Sequence variants of a minibinder against CpoB

The target was the cell division coordinator CpoB.

Target sequence: MKLKRFPFIIILAHLLGCGAYESQLNDSIEVHNQGIESRVNALEEEVNQLKEELSQMSIKNIENESLITKEESEKKVKSSHSQNAKEDFESSFELLRKGDYVSAEVALRDYIESFPQATYTDDAKFWLAESLYAQAKFSEALEIFNQIIDQYPDSEKMMESILKSGFSHQELGDLKTAKAIFQRVIREFPNSSASSLASERLNKIGQ

Starting binder sequence: MTPEQRARVEELLRQYEEQLQAYIRSLQEMAEAVRRNPDEELTIALLADVEGARAHLEELDRRIQAILEEARR

Predicted complex (target, then binder):
């Protein structure tokens, strides 16, 4: 359940922390806070709708994967070790999709220890780093994003790992490194979603 | 409120304002990513970022409320 109390704390903070000003200044602060609350509410509503849409796509994918998994099980004799690694990865990723980032972290660490050289190991590292990032463990997340960048040069997660290393540096207060990384993303991956996000982040740092 | 409690609340409010901007940014990034490509794995990562940023705000709120409640005694 998404409550609106975050904007109320900002309103309270301005009344308590800034000291008393004339009533005209207080009215201006209240209008500004109401604008922020309205903006947050609209964005949260949009995100909640998008979460529902993503959930519906996941349900359809599960139904399709159930049919595929049945066919793959019939062929499992040739690929049992590879199939076990795939199933363990998908189970770990499902915890992340449910928003259980603590359990996802544990499961993804176990996956990487059990299958250090499997097909999905770079993907597992990416989602481990993302689970850590979601828990505000930015230094640990950064270490793992850097491992992907350094150890998996052909990873399909390369662009996202570079972007998220920039996000991680920004959260750690290393704005010089973050800016350099965002400039790198824009240069190396033009016309991508990652370059759009990097451009927005770079503009905010310059402000 | 004691001077120490006031100083702690003011610092937590500064952190809250920074985290609120991070939360707003994460919401905007999520909305933009889904509009461009709702199946993109980056979108899933950005949703995790939204949920993490909100949990951070909730933790800061709990800490502020605890000090304010203590100060009322």
């Amino acid at each position: 359940m998404k409550l609106k109390r975050f904007p109320f704390i900002i309103i309270l903070a301005h009344l308590l922390g800034c000291g008393a000003y004339e009533s005209q200044l207080n009215d201006s602060i209240e209008v500004h806070n109401q604008g922020i609350e309205s903006r947050v509410n609209a964005l949260e509503e949009e995100v909640n709708q998008l979460k529902e849409e993503l959930s519906q796509m996941s349900i359809k994918n599960i139904e399709n994967e159930s049919l595929i998994t049945k066919e793959e099980s019939e062929k499992k004799v040739k690929s049992s070790h590879s199939q076990n690694a795939k199933e363990d990865f998908e189970s770990s990723f499902e915890l992340l999709r449910k928003g259980d980032y603590v359990s996802a972290e544990v499961a993804l660490r176990d996956y990487i220890e059990s299958f250090p050289q499997a097909t999905y190991t770079d993907d597992a590292k990416f989602w481990l780093a993302e689970s850590l990032y979601a828990q505000a463990k930015f230094s640990e997340a950064l270490e793992i994003f850097n491992q992907i960048i350094d150890q998996y040069p052909d990873s399909e997660k390369m662009m996202e790992s570079i972007l998220k290393s920039g996000f991680s540096h920004q959260e750690l207060g290393d704005l010089k490194t973050a800016k350099a990384i965002f400039q790198r993303v824009i240069r190396e991956f033009p016309n991508s979603s990652a370059s759009s996000l990097a451009s927005e982040r770079l503009n905010k740092i310059g402000q | 409120m004691t001077p120490e409690q006031r100083a702690r609340v003011e610092e937590l409010l500064r952190q809250y304002e920074e985290q609120l901007q991070a939360y707003i940014r994460s919401l905007q990034e999520m909305a933009e990513a889904v509009r461009r490509n709702p199946d993109e794995e980056l979108t899933i990562a950005l949703l995790a970022d939204v949920e993490g940023a909100r949990a951070h705000l909730e933790e800061l709120d709990r800490r502020i409320q605890a000090i304010l409640e203590e100060a009322r005694r």

All structures and outcomes were computed, and none was measured in the laboratory.

(1) Applied to the starting design, L13W was predicted to favor binding. Binder Leu13, in helix 1, had only grazed target Ile9, and Trp13 similarly grazed target Asn33. Elsewhere, binder Arg25 and Glu40 gained packing against target Lys204 and Arg97, while binder Ala48 and Glu51 lost contacts with target Tyr101. The marginal contact of the tryptophan did not itself explain the gain. This design became the template, the best design so far and the basis for further mutation.

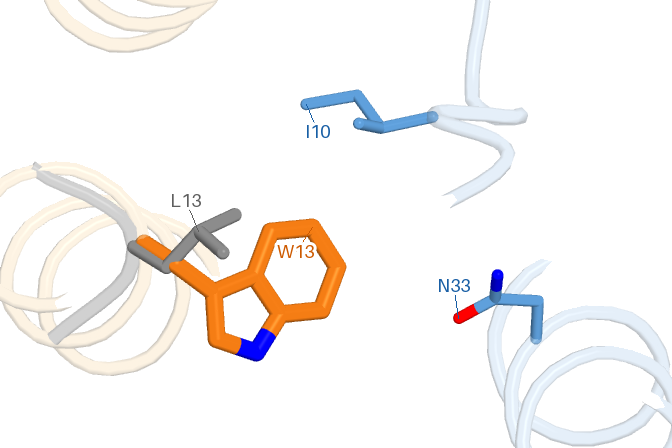
L13W near target Ile10 and Asn33, with the earlier binder laid onto the new pose, the old side chain in gray, the new one in orange and target residues in blue. Each close-up shows one of several predicted models, with close polar atoms joined by dashes; the text counts only contacts that most of the models share.

(2) With A53N, computed binding came out stronger than for the template. Binder Ala53, in helix 2, had made no consistent contact, whereas Asn53 just reached target Glu171. An amide may suit this acidic neighbor better than a methyl group, but no hydrogen bond between them was evident, and one from binder His56 to target Glu171 was lost. The cause remained uncertain, and A53N was carried forward.

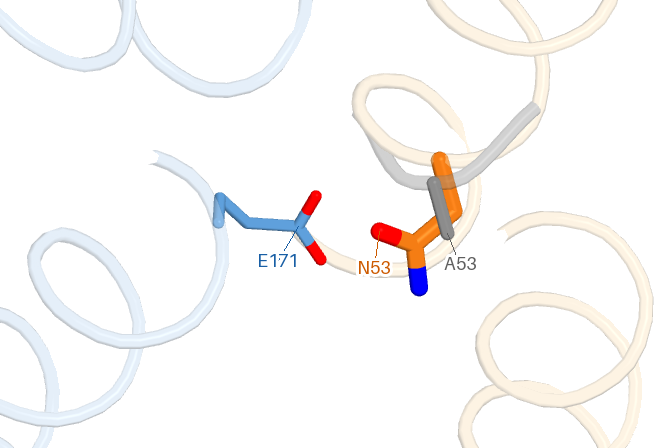
A53N beside target Glu171.

(3) E29A/D61G, within the binding region of the binder, strongly disfavored predicted binding. Binder Glu29, in helix 1, had rested against target Leu197 and formed a salt bridge with target Arg201, while binder Asp61, in helix 2, had paired with target Arg5. Both salt bridges disappeared, leaving only faint contacts with target Leu197 and Ile9. Lost charge pairing was a plausible cause, as was the low helix propensity of glycine, but this design could not separate the mutations. Neither was kept.

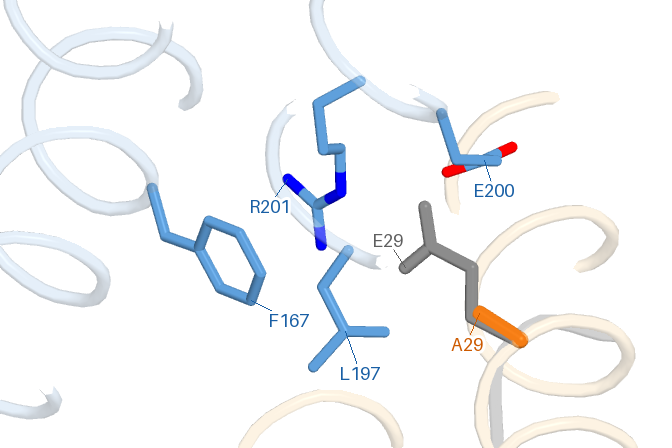
E29A with target Phe167, Leu197, Glu200 and Arg201.

(4) Were R54D adopted, the target was expected to be held far more weakly. Binder Arg54, in helix 2, had lain against target Leu3. The shorter Asp54 merely brushed target Lys2, and binder Leu57 also lost its packing with target Leu3. The long aliphatic stem of arginine probably supplied a packing surface that aspartate could not. The template retained Arg54.

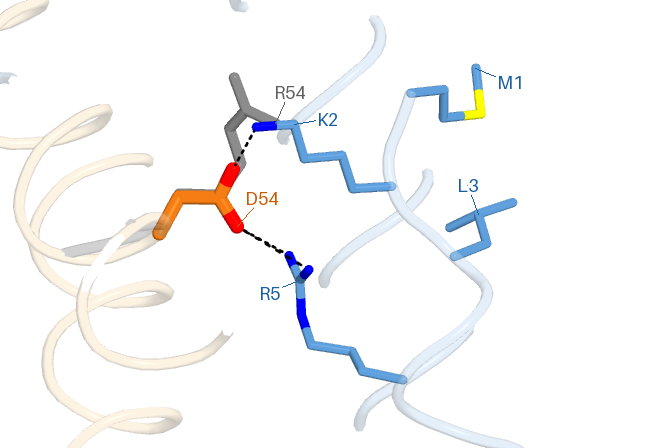
R54D with target Met1, Lys2, Leu3 and Arg5.

(5) The modelled grip of the E29L variant on the target loosened greatly. Binder Leu29 preserved packing against target Leu197 but gave up the salt bridge to target Arg201. Neither relief of the like-charge approach to target Glu200 nor new salt bridges from binder Arg25 and Asp49 to target Glu200 and Lys164 compensated. In agreement with design 3, this suggested that position 29 needed its carboxylate as well as its bulk. Glu29 was retained.

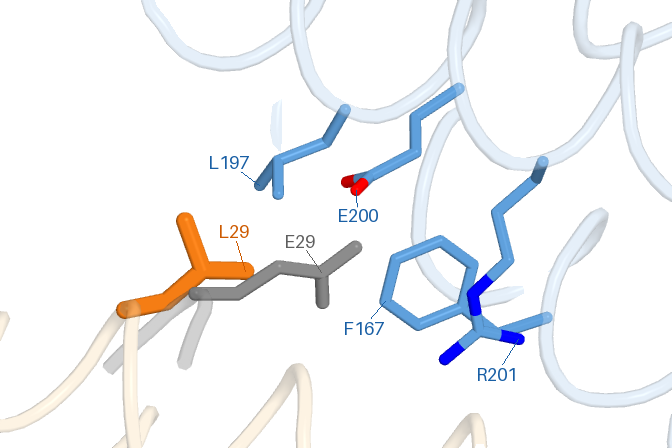
E29L with target Phe167, Leu197, Glu200 and Arg201.

(6) The R6V variant was predicted to bind about as well as the template. Early in helix 1, binder Arg6 had skimmed target Leu15, and Val6 packed against it more fully. Binder Tyr16 and Leu57, however, lost packing with target Phe8 and Leu3, which may have offset the better hydrophobic match. The mutation was not kept.

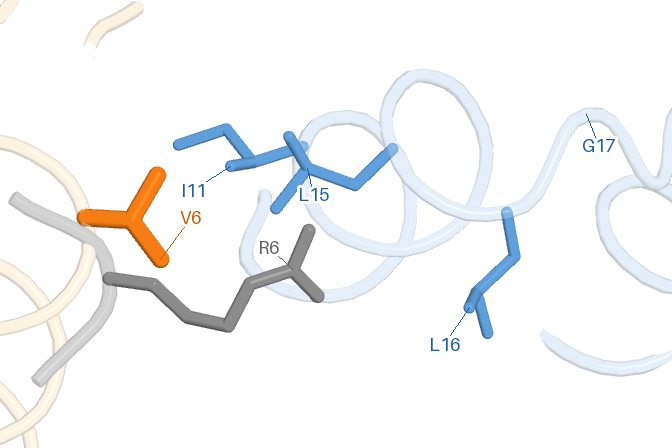
R6V with target Ile11, Leu15, Leu16 and Gly17.

(7) Applied to the template, L68F disfavored computed binding. Binder Leu68, late in helix 2, had scarcely reached target Ile11, whereas Phe68 lay against target Leu12 and Leu16. Binder Tyr23 and Leu57 switched from target Leu3 to Phe6, and binder Trp13 lost its packing with target Phe8. The larger ring appeared to gain local contact at the cost of rearranging the target's N-terminal segment. Leu68 was retained.

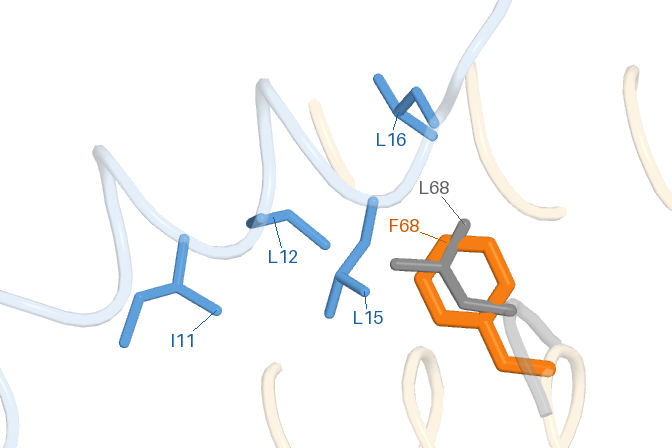
L68F with target Ile11, Leu12, Leu15 and Leu16.

(8) With D39I, predicted binding came out far weaker than for the template. Binder Asp39, in the loop between the helices, had no persistent target contact, yet the variant could not be placed reliably on the target. Contacts therefore offered no explanation. Aspartate often caps the start of a helix, so isoleucine may have disturbed the turn into helix 2. The template was unchanged.

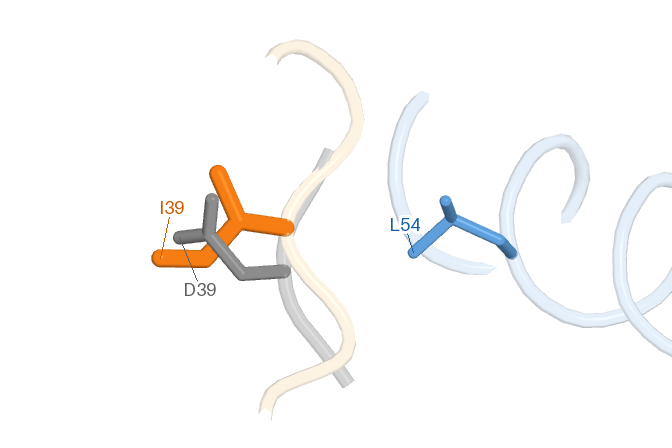
D39I with target Leu54.

(9) M1V, at the N terminus of the binder, was computed to disfavor binding. Binder Met1 had no stable partner, whereas Val1 packed against target Leu15. This added hydrophobic contact did not account for the decline, and Met1 was retained.

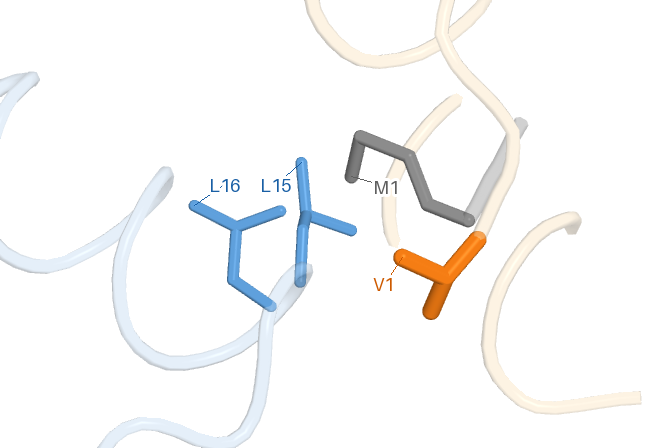
M1V with target Leu15 and Leu16.

(10) Were the reversion W13L adopted, the target was expected to be held about equally tightly. In the template, binder Trp13 now lay against target Phe8 and Leu12, and the restored leucine lay against target Ile10 instead. This nonpolar stretch seemed able to accommodate either side chain, so the advantage of tryptophan in design 1 may have depended on the surrounding sequence or pose. Trp13 stayed in the template.

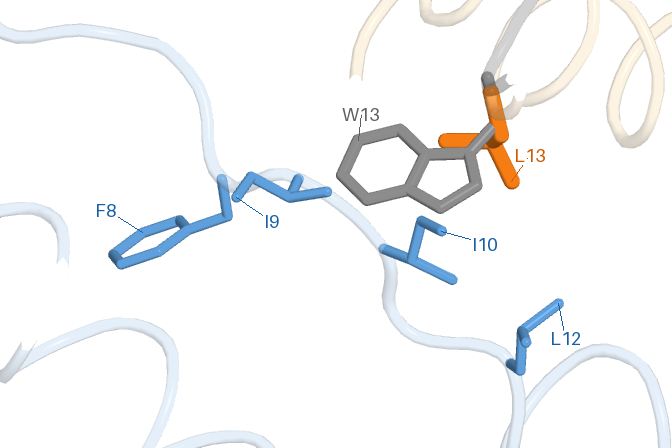
W13L with target Phe8, Ile9, Ile10 and Leu12.

(11) The predicted grip of the Q19Y/L20M variant loosened sharply. In helix 1, binder Gln19 had hydrogen-bonded to target Glu171, and Tyr19 bonded to the backbone of that residue. Binder Leu20 had lightly touched target Leu3, Phe6, Ile36 and Val40, whereas Met20 settled against target Phe6 and Phe8. Either the altered polar contact or the shifted hydrophobic packing could have been responsible. Neither mutation was examined alone, and neither was kept.

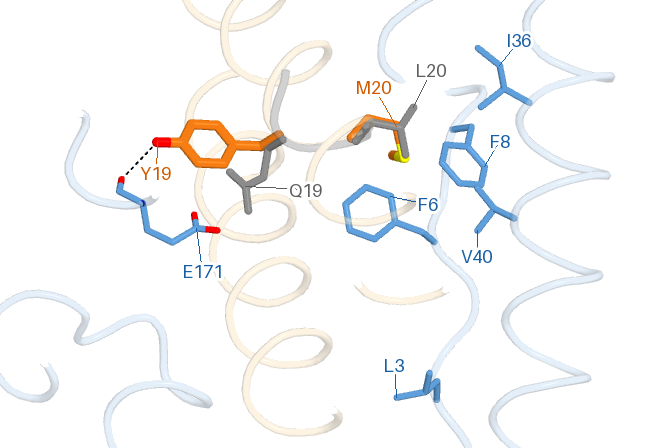
Q19Y/L20M with target Leu3, Phe6, Phe8, Ile36, Val40 and Glu171.

(12) The D49L variant was predicted to bind far less avidly than the template. Binder Asp49, in helix 2, had packed against target Tyr133 and Phe167, with a hydrogen bond to that tyrosine and a salt bridge to target Arg201. With leucine, no reliable binding arrangement emerged. Despite its aromatic lining, this site probably required polar interactions that leucine could not make. Asp49 was retained.

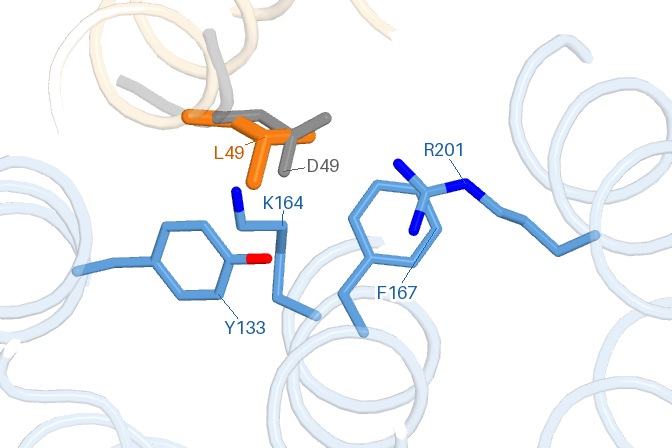
D49L laid onto the earlier design's pose, with target Tyr133, Lys164, Phe167 and Arg201.

(13) Applied to the template, I24V was neutral for predicted binding. Binder Ile24, in helix 1, had rested on target Val40, and the smaller valine only grazed target Val40 and Leu43. Binder Arg54 meanwhile gained a salt bridge to target Glu44. The lost packing was apparently minor or compensated, and Ile24 was left in place.

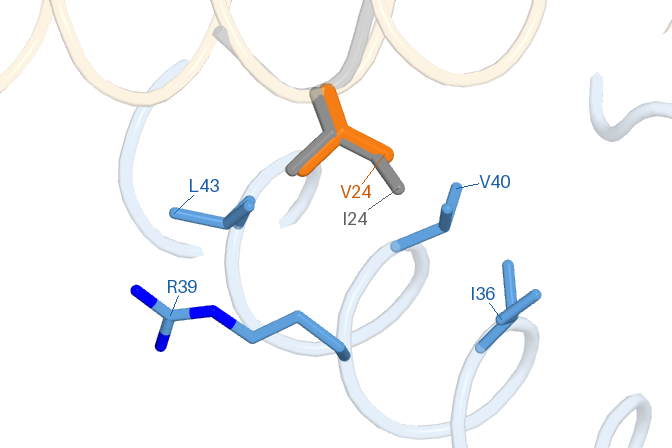
I24V with target Ile36, Arg39, Val40 and Leu43.

(14) With A45K, computed binding came out much weaker than for the template. Binder Ala45, in helix 2, had sat against target Trp127, and the lysine variant gave no dependable pose. A long, charged side chain probably could not fit where a methyl group had met the indole ring. Ala45 was retained.

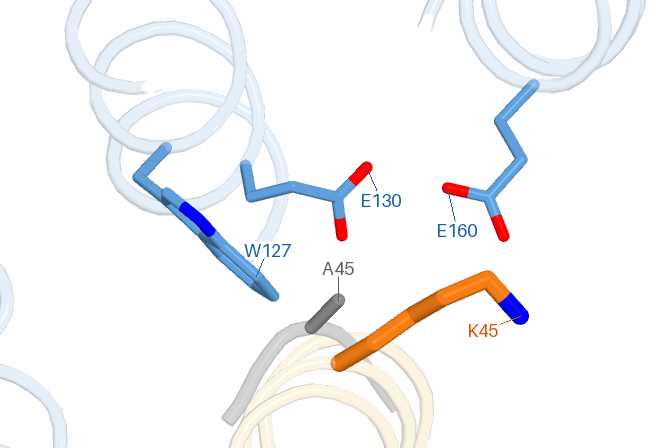
A45K with target Trp127, Glu130 and Glu160.

(15) A31L/H56A, within the binding region, was predicted to favor binding. Binder Ala31, in helix 1, had packed only against target Glu46, whereas Leu31 also reached Val47 and Leu50 on the same target helix. In helix 2, binder Ala56 preserved the contact that histidine had made with target Phe138, and elsewhere binder Arg6 gained packing with target Leu15. Fuller coverage of a nonpolar patch by leucine was a plausible explanation, although neither mutation could be credited separately. Both entered the template.

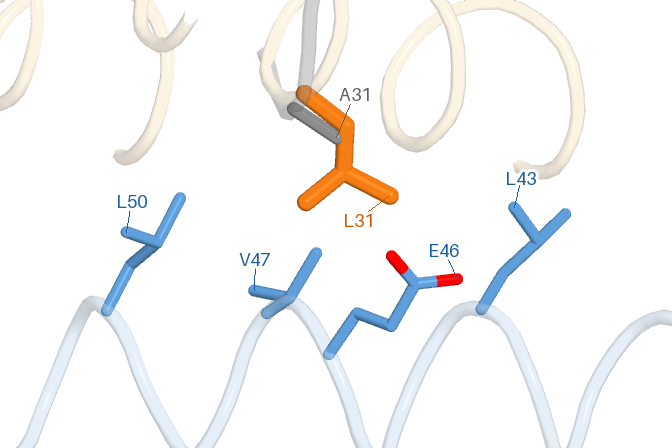
A31L with target Leu43, Glu46, Val47 and Leu50.

(16) Were L31Y adopted, the target was expected to be held more weakly. Binder Tyr31 still met target Glu46 and Leu50 but lost target Val47. The salt bridge from binder Arg35 to target Glu46 also disappeared, as did the packing of binder Ala45 with target Trp127. The large, flat ring probably fitted this helical surface less well than branched leucine, which was retained.

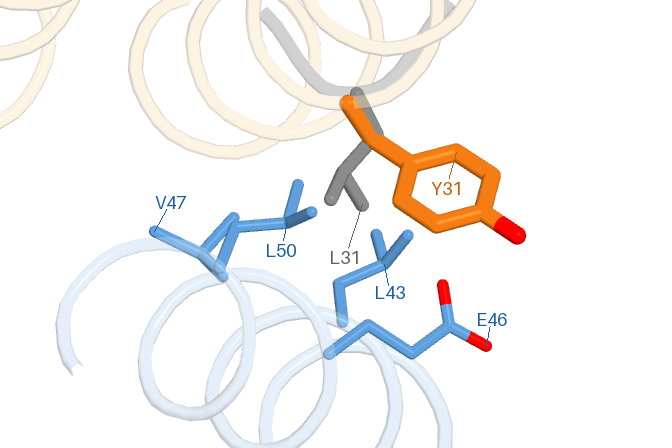
L31Y with target Leu43, Glu46, Val47 and Leu50.

The best of the series was design 15, which carried L13W/A31L/A53N/H56A. Its interface was modelled with confidence, and its predicted binding was far better than that of the starting design.

Final binder sequence: MTPEQRARVEELWRQYEEQLQAYIRSLQEMLEAVRRNPDEELTIALLADVEGNRAALEELDRRIQAILEEARR

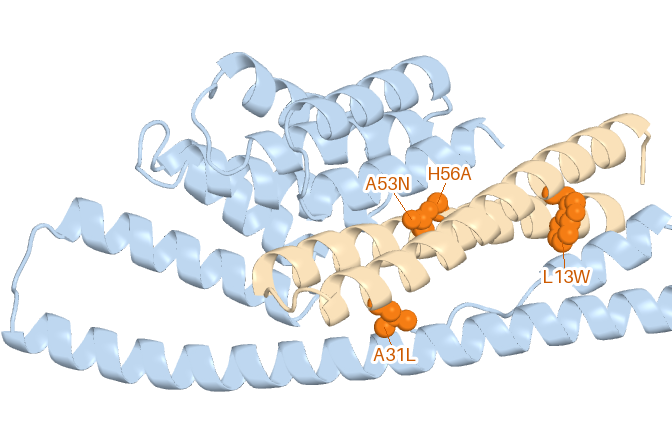
The whole final complex, with the target in pale blue, the binder in pale orange and the side chains that differ from the start as orange spheres.

Overall, the predictions favored a binder that combined acidic anchors with closely fitted nonpolar side chains. The best-supported anchors were binder Glu29 and Asp49, both paired with target Arg201, with Asp49 also hydrogen-bonded to target Tyr133. The predictions also favored a small residue at binder position 45 against target Trp127, and leucine over tyrosine at position 31 against target Val47 and Leu50. Asparagine was preferred to alanine at binder position 53, and arginine to aspartate at 54. Binder Tyr23, Leu27 and Met30 lined the target helix around Glu44 and Val47, and binder Glu41 and Ile44 met target Trp127, although none of these was varied. Binder positions 6, 13 and 24 tolerated the aliphatic replacements examined.

The predictions argued against hydrophobic replacement of the binder's acidic anchors or its loop residue Asp39, against lysine at position 45, and against the Q19Y/L20M pair. Extra hydrophobic contact with the target's N-terminal segment, whether from binder position 1, 6 or 68, brought no predicted benefit.